Client: The target is a putative beta-lactamase-inhibitor-like PepSY-like domain-containing protein from unclassified Bacteroidota: MKKMILAVLILSVTTASAQKISANKVPAVVSKAVDQKFPDAQALKWERENDNFEANFKDGLKNRSVLVAPSGKIMEVETAIGTASLPAKVREYVSANYKNAKIKEAAEIVQASGEMNYEAEVNGMDLLFSSKGTFIKAVKD

The starting nanobody, numbered sequentially, is: DVQLQASGGGSVQAGGSLRLSCVASQNIGSIGLVGWYRQVPGSQRERVALISNSFSMYAGSVEGRFTISRDNAKNSIYLQMNNLKPEDSAVYYCRAGDDDDYWGQGTQVTVSS

Predicted structure:
């Protein structure tokens, strides 16, 4: 089965003009889901993304972006990582296809389906890779 | 390819605990996602818990009772199972990555009433 959710969520995370919303406009079931899963979240900010809600917060030393459906289901967890933590295949792909460019930011993205991807930002583009480091697509940042 | 060996299963009474271990044949630090699945005879394998280097997730039926962890230095992943219930009885499998080809041997967990 093709996982089309990943493509939609990546576009929402990387290219979205998500609207900031105040916490009191977030459904209780949504805010509770994040609070229960991430009880130590700090500097929590909310955005509306299409029909979903995105929580952005610090979790210890980690920066996370969590996409939550109106039902309270956590759909996706994105966590910023160091660029050195990317698989070697990702760095090799960037080197081969984006000459003289540096990876500016990197992330792990875990879907509710159990699928995982890496994201690397290069030259204003968000590059998406499989959990084994195979290139999937590039999206404008 | 990564070879995986699950262990630590056994028989316990309801309310008891078990700790499962899975040892990989090679460095799992480069494998972004590892996890535990379980299967009752005649049913499909179901996802129990997944862990990346930065995040973990659980099936709703085990949330709050089970804890997944990984030790990349020992090439190992673990599943601490507390407050076990008869419905947790199954063969438990560990998996590296999201590739179905990396199923290790399972370990039987049996929880009696």
């Amino acid at each position: 089965m093709k996982k089309m959710i990943l493509a939609v969520l990546i576009l929402s995370v990387t290219t979205a003009s998500a609207q900031k919303i105040s916490a009191n406009k977030v459904p209780a079931v949504v805010s509770k889901a994040v609070d229960q899963k991430f009880p130590d979240a700090q500097a929590l900010k909310w955005e509306r993304e299409n029909d979903n809600f995105e929580a952005n917060f610090k979790d210890g030393l980690k920066n996370r972006s969590v996409l939550v459906a109106p039902s309270g289901k956590i759909m996706e967890v994105e966590t910023a990582i160091g660029t050195a933590s990317l698989p070697a295949k990702v760095r090799e792909y960037v080197s081969a296809n984006y000459k003289n460019a540096k990876i500016k930011e990197a992330a792990e993205i875990v879907q509710a389906s159990g699928e995982m991807n890496y994201e690397a930002e290069v030259n204003g583009m968000d590059l998406l890779f499989s959990s084994k480091g195979t290139f999937i697509k590039a999206v404008k940042d | 390819d990564v070879q995986l060996q699950a262990s630590g299963g056994g028989s316990v009474q309801a309310g008891g605990s078990l700790r499962l271990s899975c040892v990989a044949s090679q460095n799992i630090g480069s494998i972004g996602l590892v996890g535990w699945y379980r299967q009752v005879p005649g049913s499909q394998r179901e996802r129990v818990a997944l862990i990346s280097n930065s995040f973990s997730m659980y099936a709703g039926s085990v949330e709050g009772r089970f804890t997944i962890s990984r030790d990349n230095a020992k090439n190992s992943i673990y599943l601490q199972m507390n407050n076990l219930k008869p419905e947790d009885s199954a063969v438990y499998y560990c998996r590296a990555g999201d590739d179905d080809d990396y199923w290790g041997q399972g370990t039987q967990v049996t929880v009696s009433s």

Consultant: All the structures and changes in binding here are predictions, not measurements.

Client: What does the first step, S30D in CDR1, do?

Consultant: Predicted binding is improved, and this design becomes the reference. Ser30 has no lasting contact with the target, whereas Asp30 rests against Pro87 in a target loop. Elsewhere, the backbones of binder Gly32 and Ser54 gain hydrogen bonds to target Ser131 and Glu108, respectively, while binder Asp99 stops packing against target Lys132. The benefit may therefore come partly from how the loops settle.

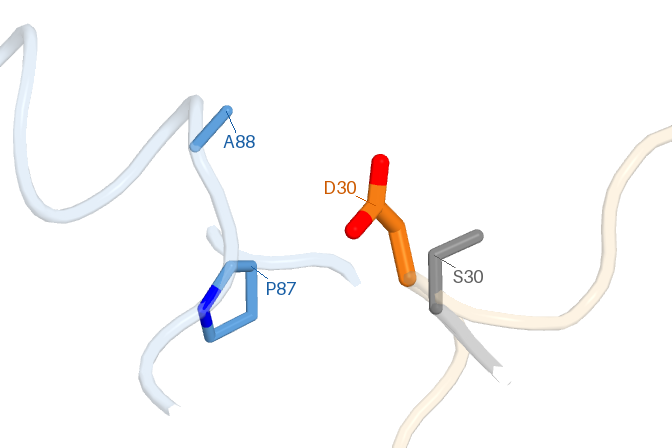
S30D beside target Pro87 and Ala88, with the old side chain gray, the new one orange and target residues blue. Only one of the repeated predictions is pictured each time, with dashes for its possible hydrogen bonds; some don't hold up in repeat predictions, and the text doesn't count them.

Client: With Asp30 kept, what about F55Y in CDR2?

Consultant: It is favored by the calculation, so the reference now carries S30D/F55Y. Both rings lie against target Lys37, Phe38, Val77 and Val110, a largely nonpolar patch well suited to an aromatic side chain. Since the partners are the same, the contacts do not explain the advantage of the added hydroxyl.

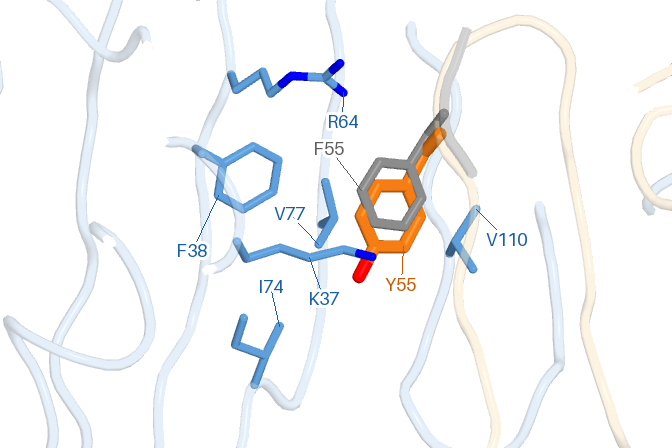
F55Y among target Lys37, Phe38, Val77 and Val110.

Client: And N53F, in the same loop?

Consultant: Predicted affinity is much lower. Asn53 only grazes target Glu108 and Tyr118. Phenylalanine presses against Glu108, and binder Asp30 loses its contact with target Pro87. A bulky nonpolar ring is probably a poor neighbor for a carboxylate that the binder holds through hydrogen bonds.

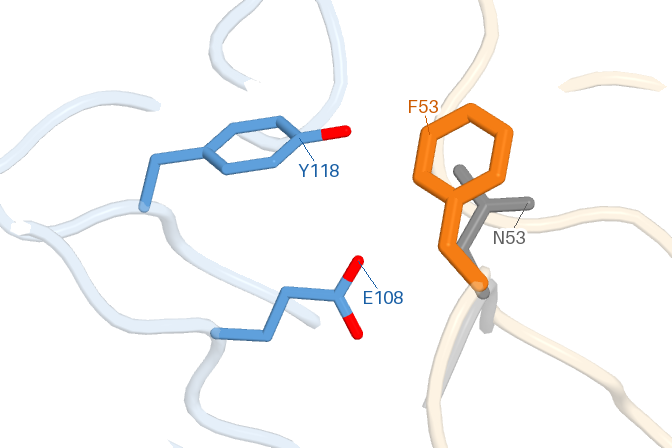
N53F next to target Glu108 and Tyr118.

Client: How does S52R fare?

Consultant: It is strongly disfavored by the calculation. In the reference, Ser52 of CDR2 forms a hydrogen bond with target Glu108. Arginine might seem a natural partner for that acid, but the variant has no reliable binding geometry to inspect. One possibility is that so long a side chain cannot fit where serine does.

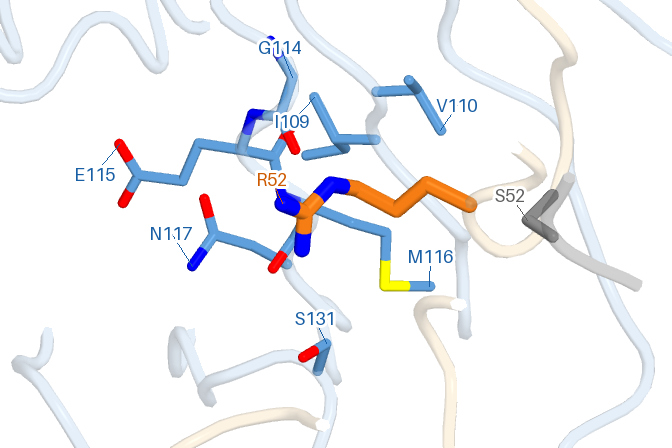
S52R laid onto the reference pose, near target Val110, Gly114 and Met116.

Client: What happens with G32Y in CDR1?

Consultant: This mutation is predicted to impair binding severely. Gly32 pairs with target Ser131 through a hydrogen bond between their backbones, a close approach that may leave no room for a ring. That remains an inference, because the tyrosine variant cannot be placed on the target with confidence.

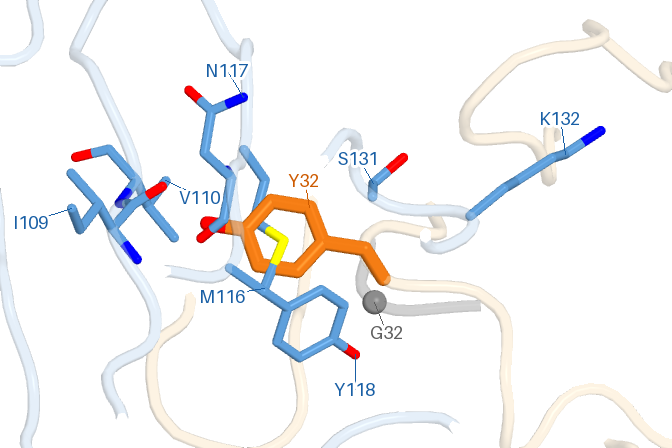
G32Y superimposed on the reference pose, near target Met116, Tyr118 and Ser131.

Client: What about A96R in CDR3?

Consultant: Predicted binding is essentially unchanged, and the reference keeps Ala96. Neither alanine nor arginine engages the target steadily, so the new charge finds no partner there. Binder Asp30 and Gly32 lose their contacts with target Pro87 and Ser131 at no clear cost, which suggests that those contacts are dispensable.

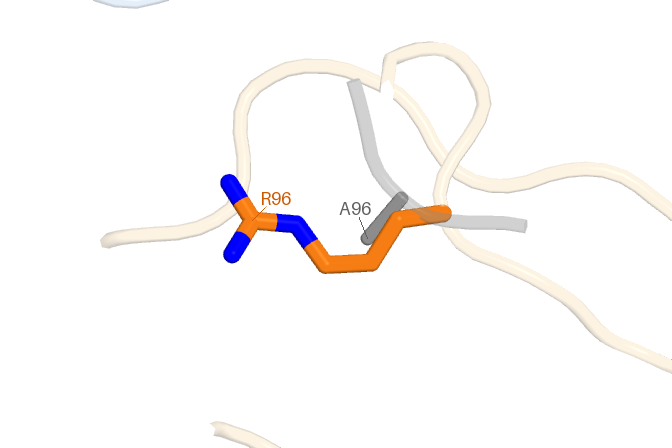
A96R, with no target residue close enough to be drawn.

Client: Back in CDR2, what does Y55M do?

Consultant: Predicted binding is reduced. Methionine still reaches target Val77 and Val110, but gives up the tyrosine's contacts with Lys37 and Phe38 on a target helix. Being hydrophobic appears to be only part of the job: a broad ring can span both the helix and the strands.

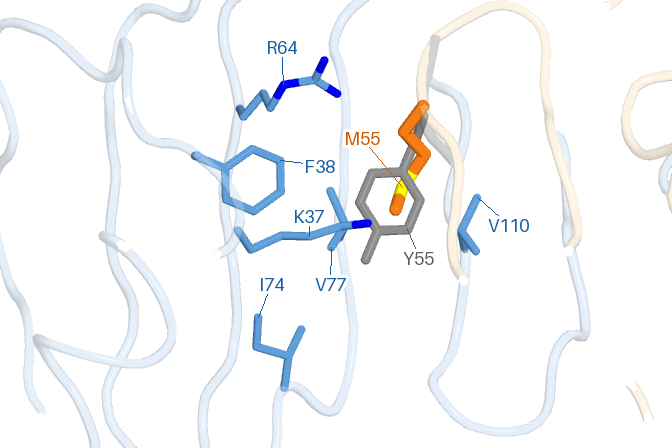
Y55M with target Lys37, Phe38, Val77 and Val110.

Client: How does G32H compare with the reference?

Consultant: Its predicted affinity is far lower. Histidine lies against target Met116 and Tyr118 and forms a hydrogen bond with the latter, while binder Asp98 and Asp99 gain packing against target Ser131 and Lys132. However, the glycine's backbone bond to Ser131 disappears. So do the contacts of binder Asp30 with target Pro87, binder Leu33 with target Met116, and the binder's Ser54 backbone with target Glu108. The new side chain seems to make its contacts by displacing the surrounding interface.

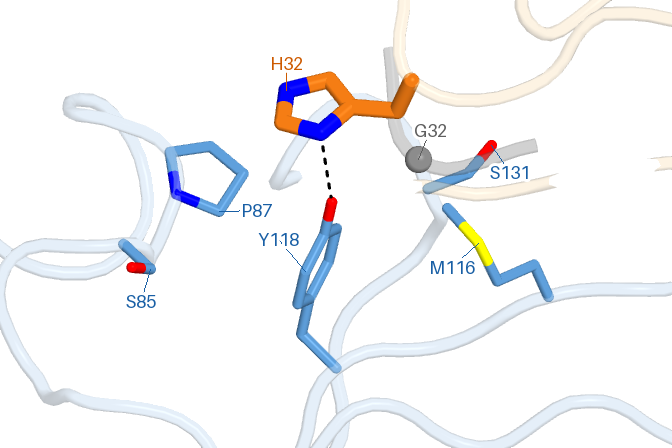
G32H with target Pro87, Met116, Tyr118 and Ser131.

Client: And the step D30E?

Consultant: Predicted affinity is about the same, so Asp30 stays. Glutamate preserves the contact with target Pro87 and adds a hydrogen bond to the backbone of target Ala88. That bond brings no evident gain, perhaps because holding a longer, more flexible side chain in place has its own cost.

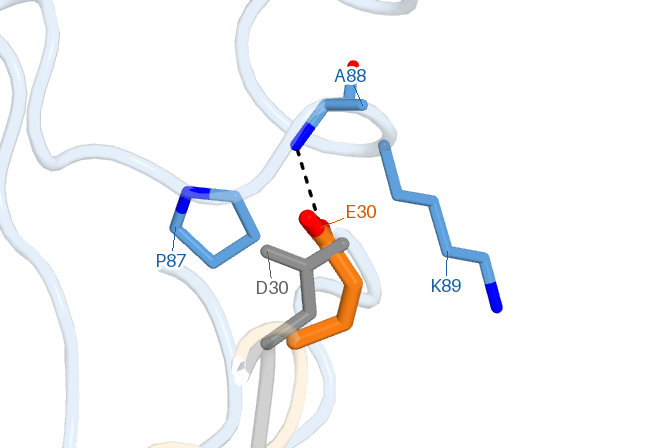
D30E beside target Pro87, Ala88 and Lys89.

Client: What comes of G32V?

Consultant: Predicted binding is greatly reduced. Valine touches target Met116, but the backbone bond to target Ser131 is gone and binder Asp30 leaves target Pro87. With tyrosine, histidine and even the smaller valine all strongly disfavored, this position probably needs glycine's small size or backbone freedom. The lost bond alone is an unlikely explanation, since A96R loses it too.

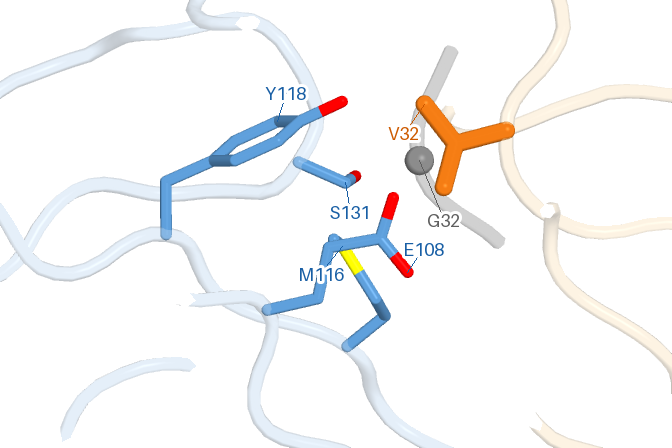
G32V near target Glu108, Met116, Tyr118 and Ser131.

Client: What is the effect of D30L?

Consultant: It leaves predicted binding roughly unchanged, and the reference stands. Unlike aspartate, leucine makes no steady contact with target Pro87 or any other target residue. The backbone bonds from binder Gly32 and Ser54 to target Ser131 and Glu108 also lapse. Position 30 thus looks tolerant, and neither charge nor these contacts fully explain why aspartate is favored over the original serine.

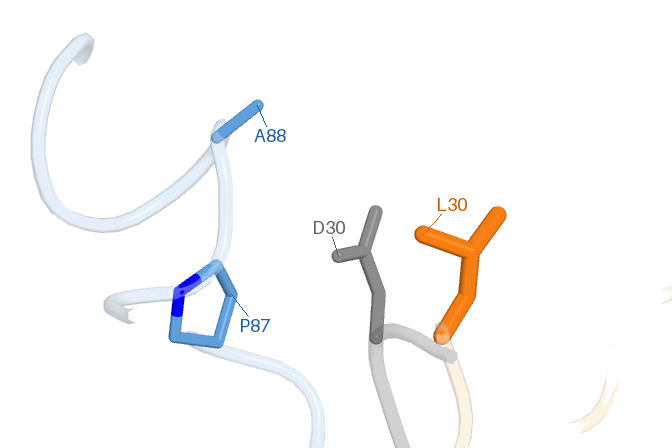
D30L beside target Pro87 and Ala88.

Client: How does Y55Q turn out?

Consultant: The calculation disfavors it heavily. Glutamine stays against target Val77 and Val110 and forms a hydrogen bond to the Val77 backbone, while binder Met57 picks up target Gly114. But the ring's contacts with target Lys37 and Phe38 are lost, as is that of binder Asp30 with target Pro87. A polar amide is probably a poor substitute for aromatic surface on this patch.

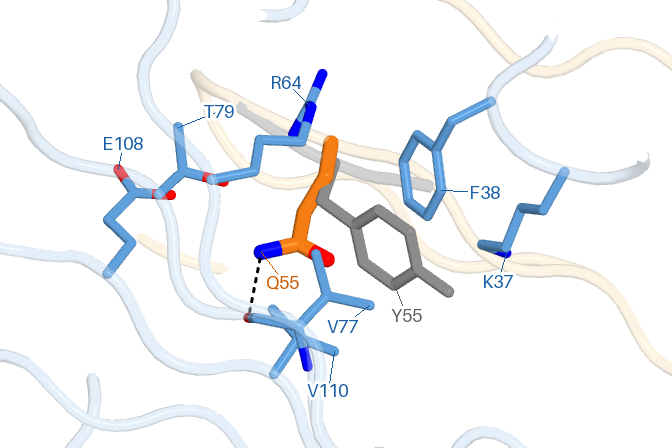
Y55Q among target Lys37, Phe38, Val77 and Val110.

Client: What about L50E in CDR2?

Consultant: Predicted affinity is sharply lower. Leu50 sits against target Gly114, in a loop, and the glutamate variant yields no trustworthy model of the complex. Glycine offers no countercharge, so the cost of stripping water from a carboxylate there is a plausible cause.

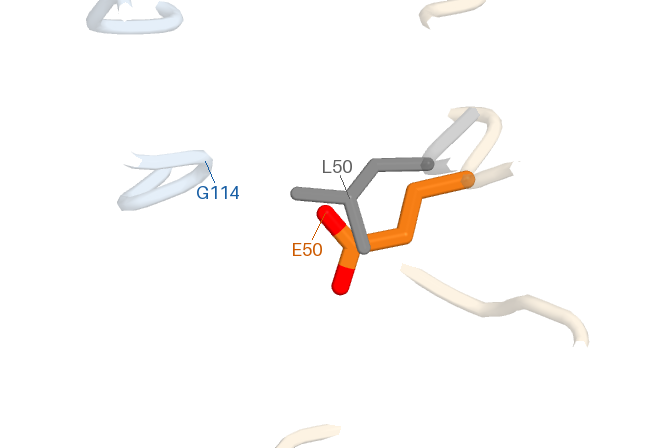
L50E next to target Gly114.

Client: And S54Q?

Consultant: Predicted binding is more or less unchanged, and Ser54 is retained. Serine touches target Thr79, bonds to target Arg64 and Glu108 through its backbone, and also bonds to Glu108 through its hydroxyl. Glutamine makes backbone bonds to target Lys62 and Arg64 and lies along target Thr79, Ile81 and Glu108. The new contacts may offset the lost hydrogen bonds to Glu108.

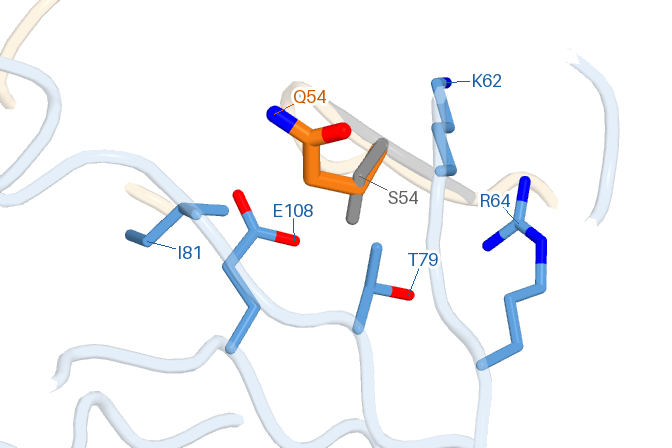
S54Q with target Lys62, Arg64, Thr79, Ile81 and Glu108.

Client: What does S52G do?

Consultant: It is predicted to impair binding greatly, and the variant's placement on the target is too uncertain to interpret. Glycine removes the hydroxyl that bonds to target Glu108 and may loosen CDR2. Since arginine is also strongly disfavored here, the position seems to call for a side chain that is both small and able to form a hydrogen bond.

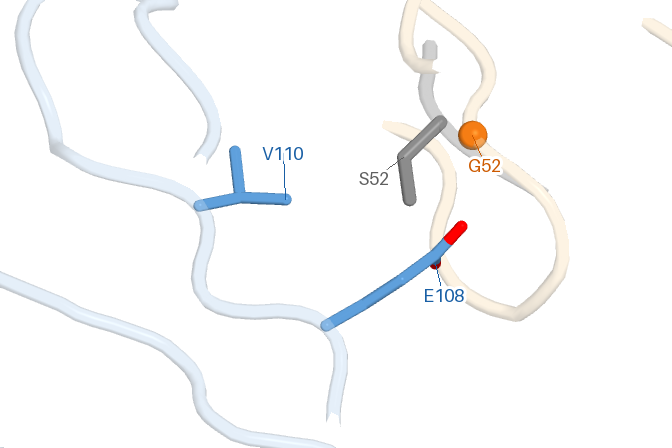
S52G near target Glu108 and Val110.

Client: Which design comes out best overall?

Consultant: The one carrying S30D/F55Y. Its predicted affinity is much higher than that of the starting nanobody, although the modelled interface is only moderately certain. Its sequence is: DVQLQASGGGSVQAGGSLRLSCVASQNIGDIGLVGWYRQVPGSQRERVALISNSYSMYAGSVEGRFTISRDNAKNSIYLQMNNLKPEDSAVYYCRAGDDDDYWGQGTQVTVSS

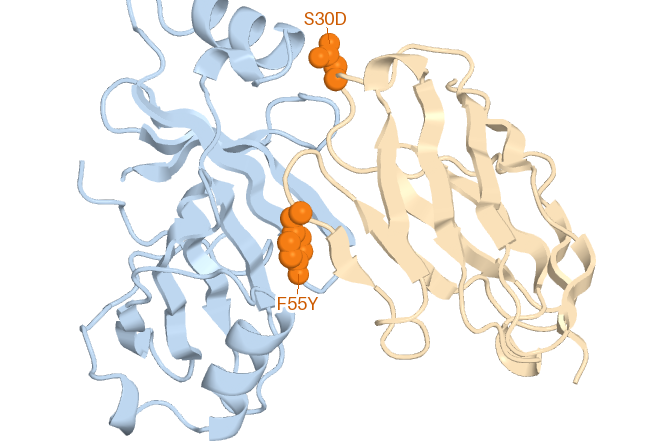
The whole final complex, with the target pale blue, the binder pale orange and the S30D/F55Y side chains as orange spheres.

Client: So what does this target want from a binder?

Consultant: The predictions favor an interface built around the binder's CDR2. Position 55 does best with an aromatic ring, tyrosine ahead of phenylalanine, spanning target Lys37, Phe38, Val77 and Val110. Binder Ser52 supplies a small hydrogen-bond donor to target Glu108, and binder Leu50 a nonpolar surface against target Gly114. In CDR1, glycine is favored at 32. There is more freedom at 30, where aspartate beats serine but glutamate and leucine do about as well, and at 54 in CDR2, where serine and glutamine are comparable.

The model also has salt bridges from binder Glu63 and Asp98 to target Lys37 and Lys132, respectively, though no step tests their importance.

The calculation argues against adding a side chain at 32, an acid at 50, arginine or glycine at 52, a bulky ring at 53, and losing the ring at 55. It favors preserving the overall fit, since an extra hydrogen bond does not reliably raise predicted affinity.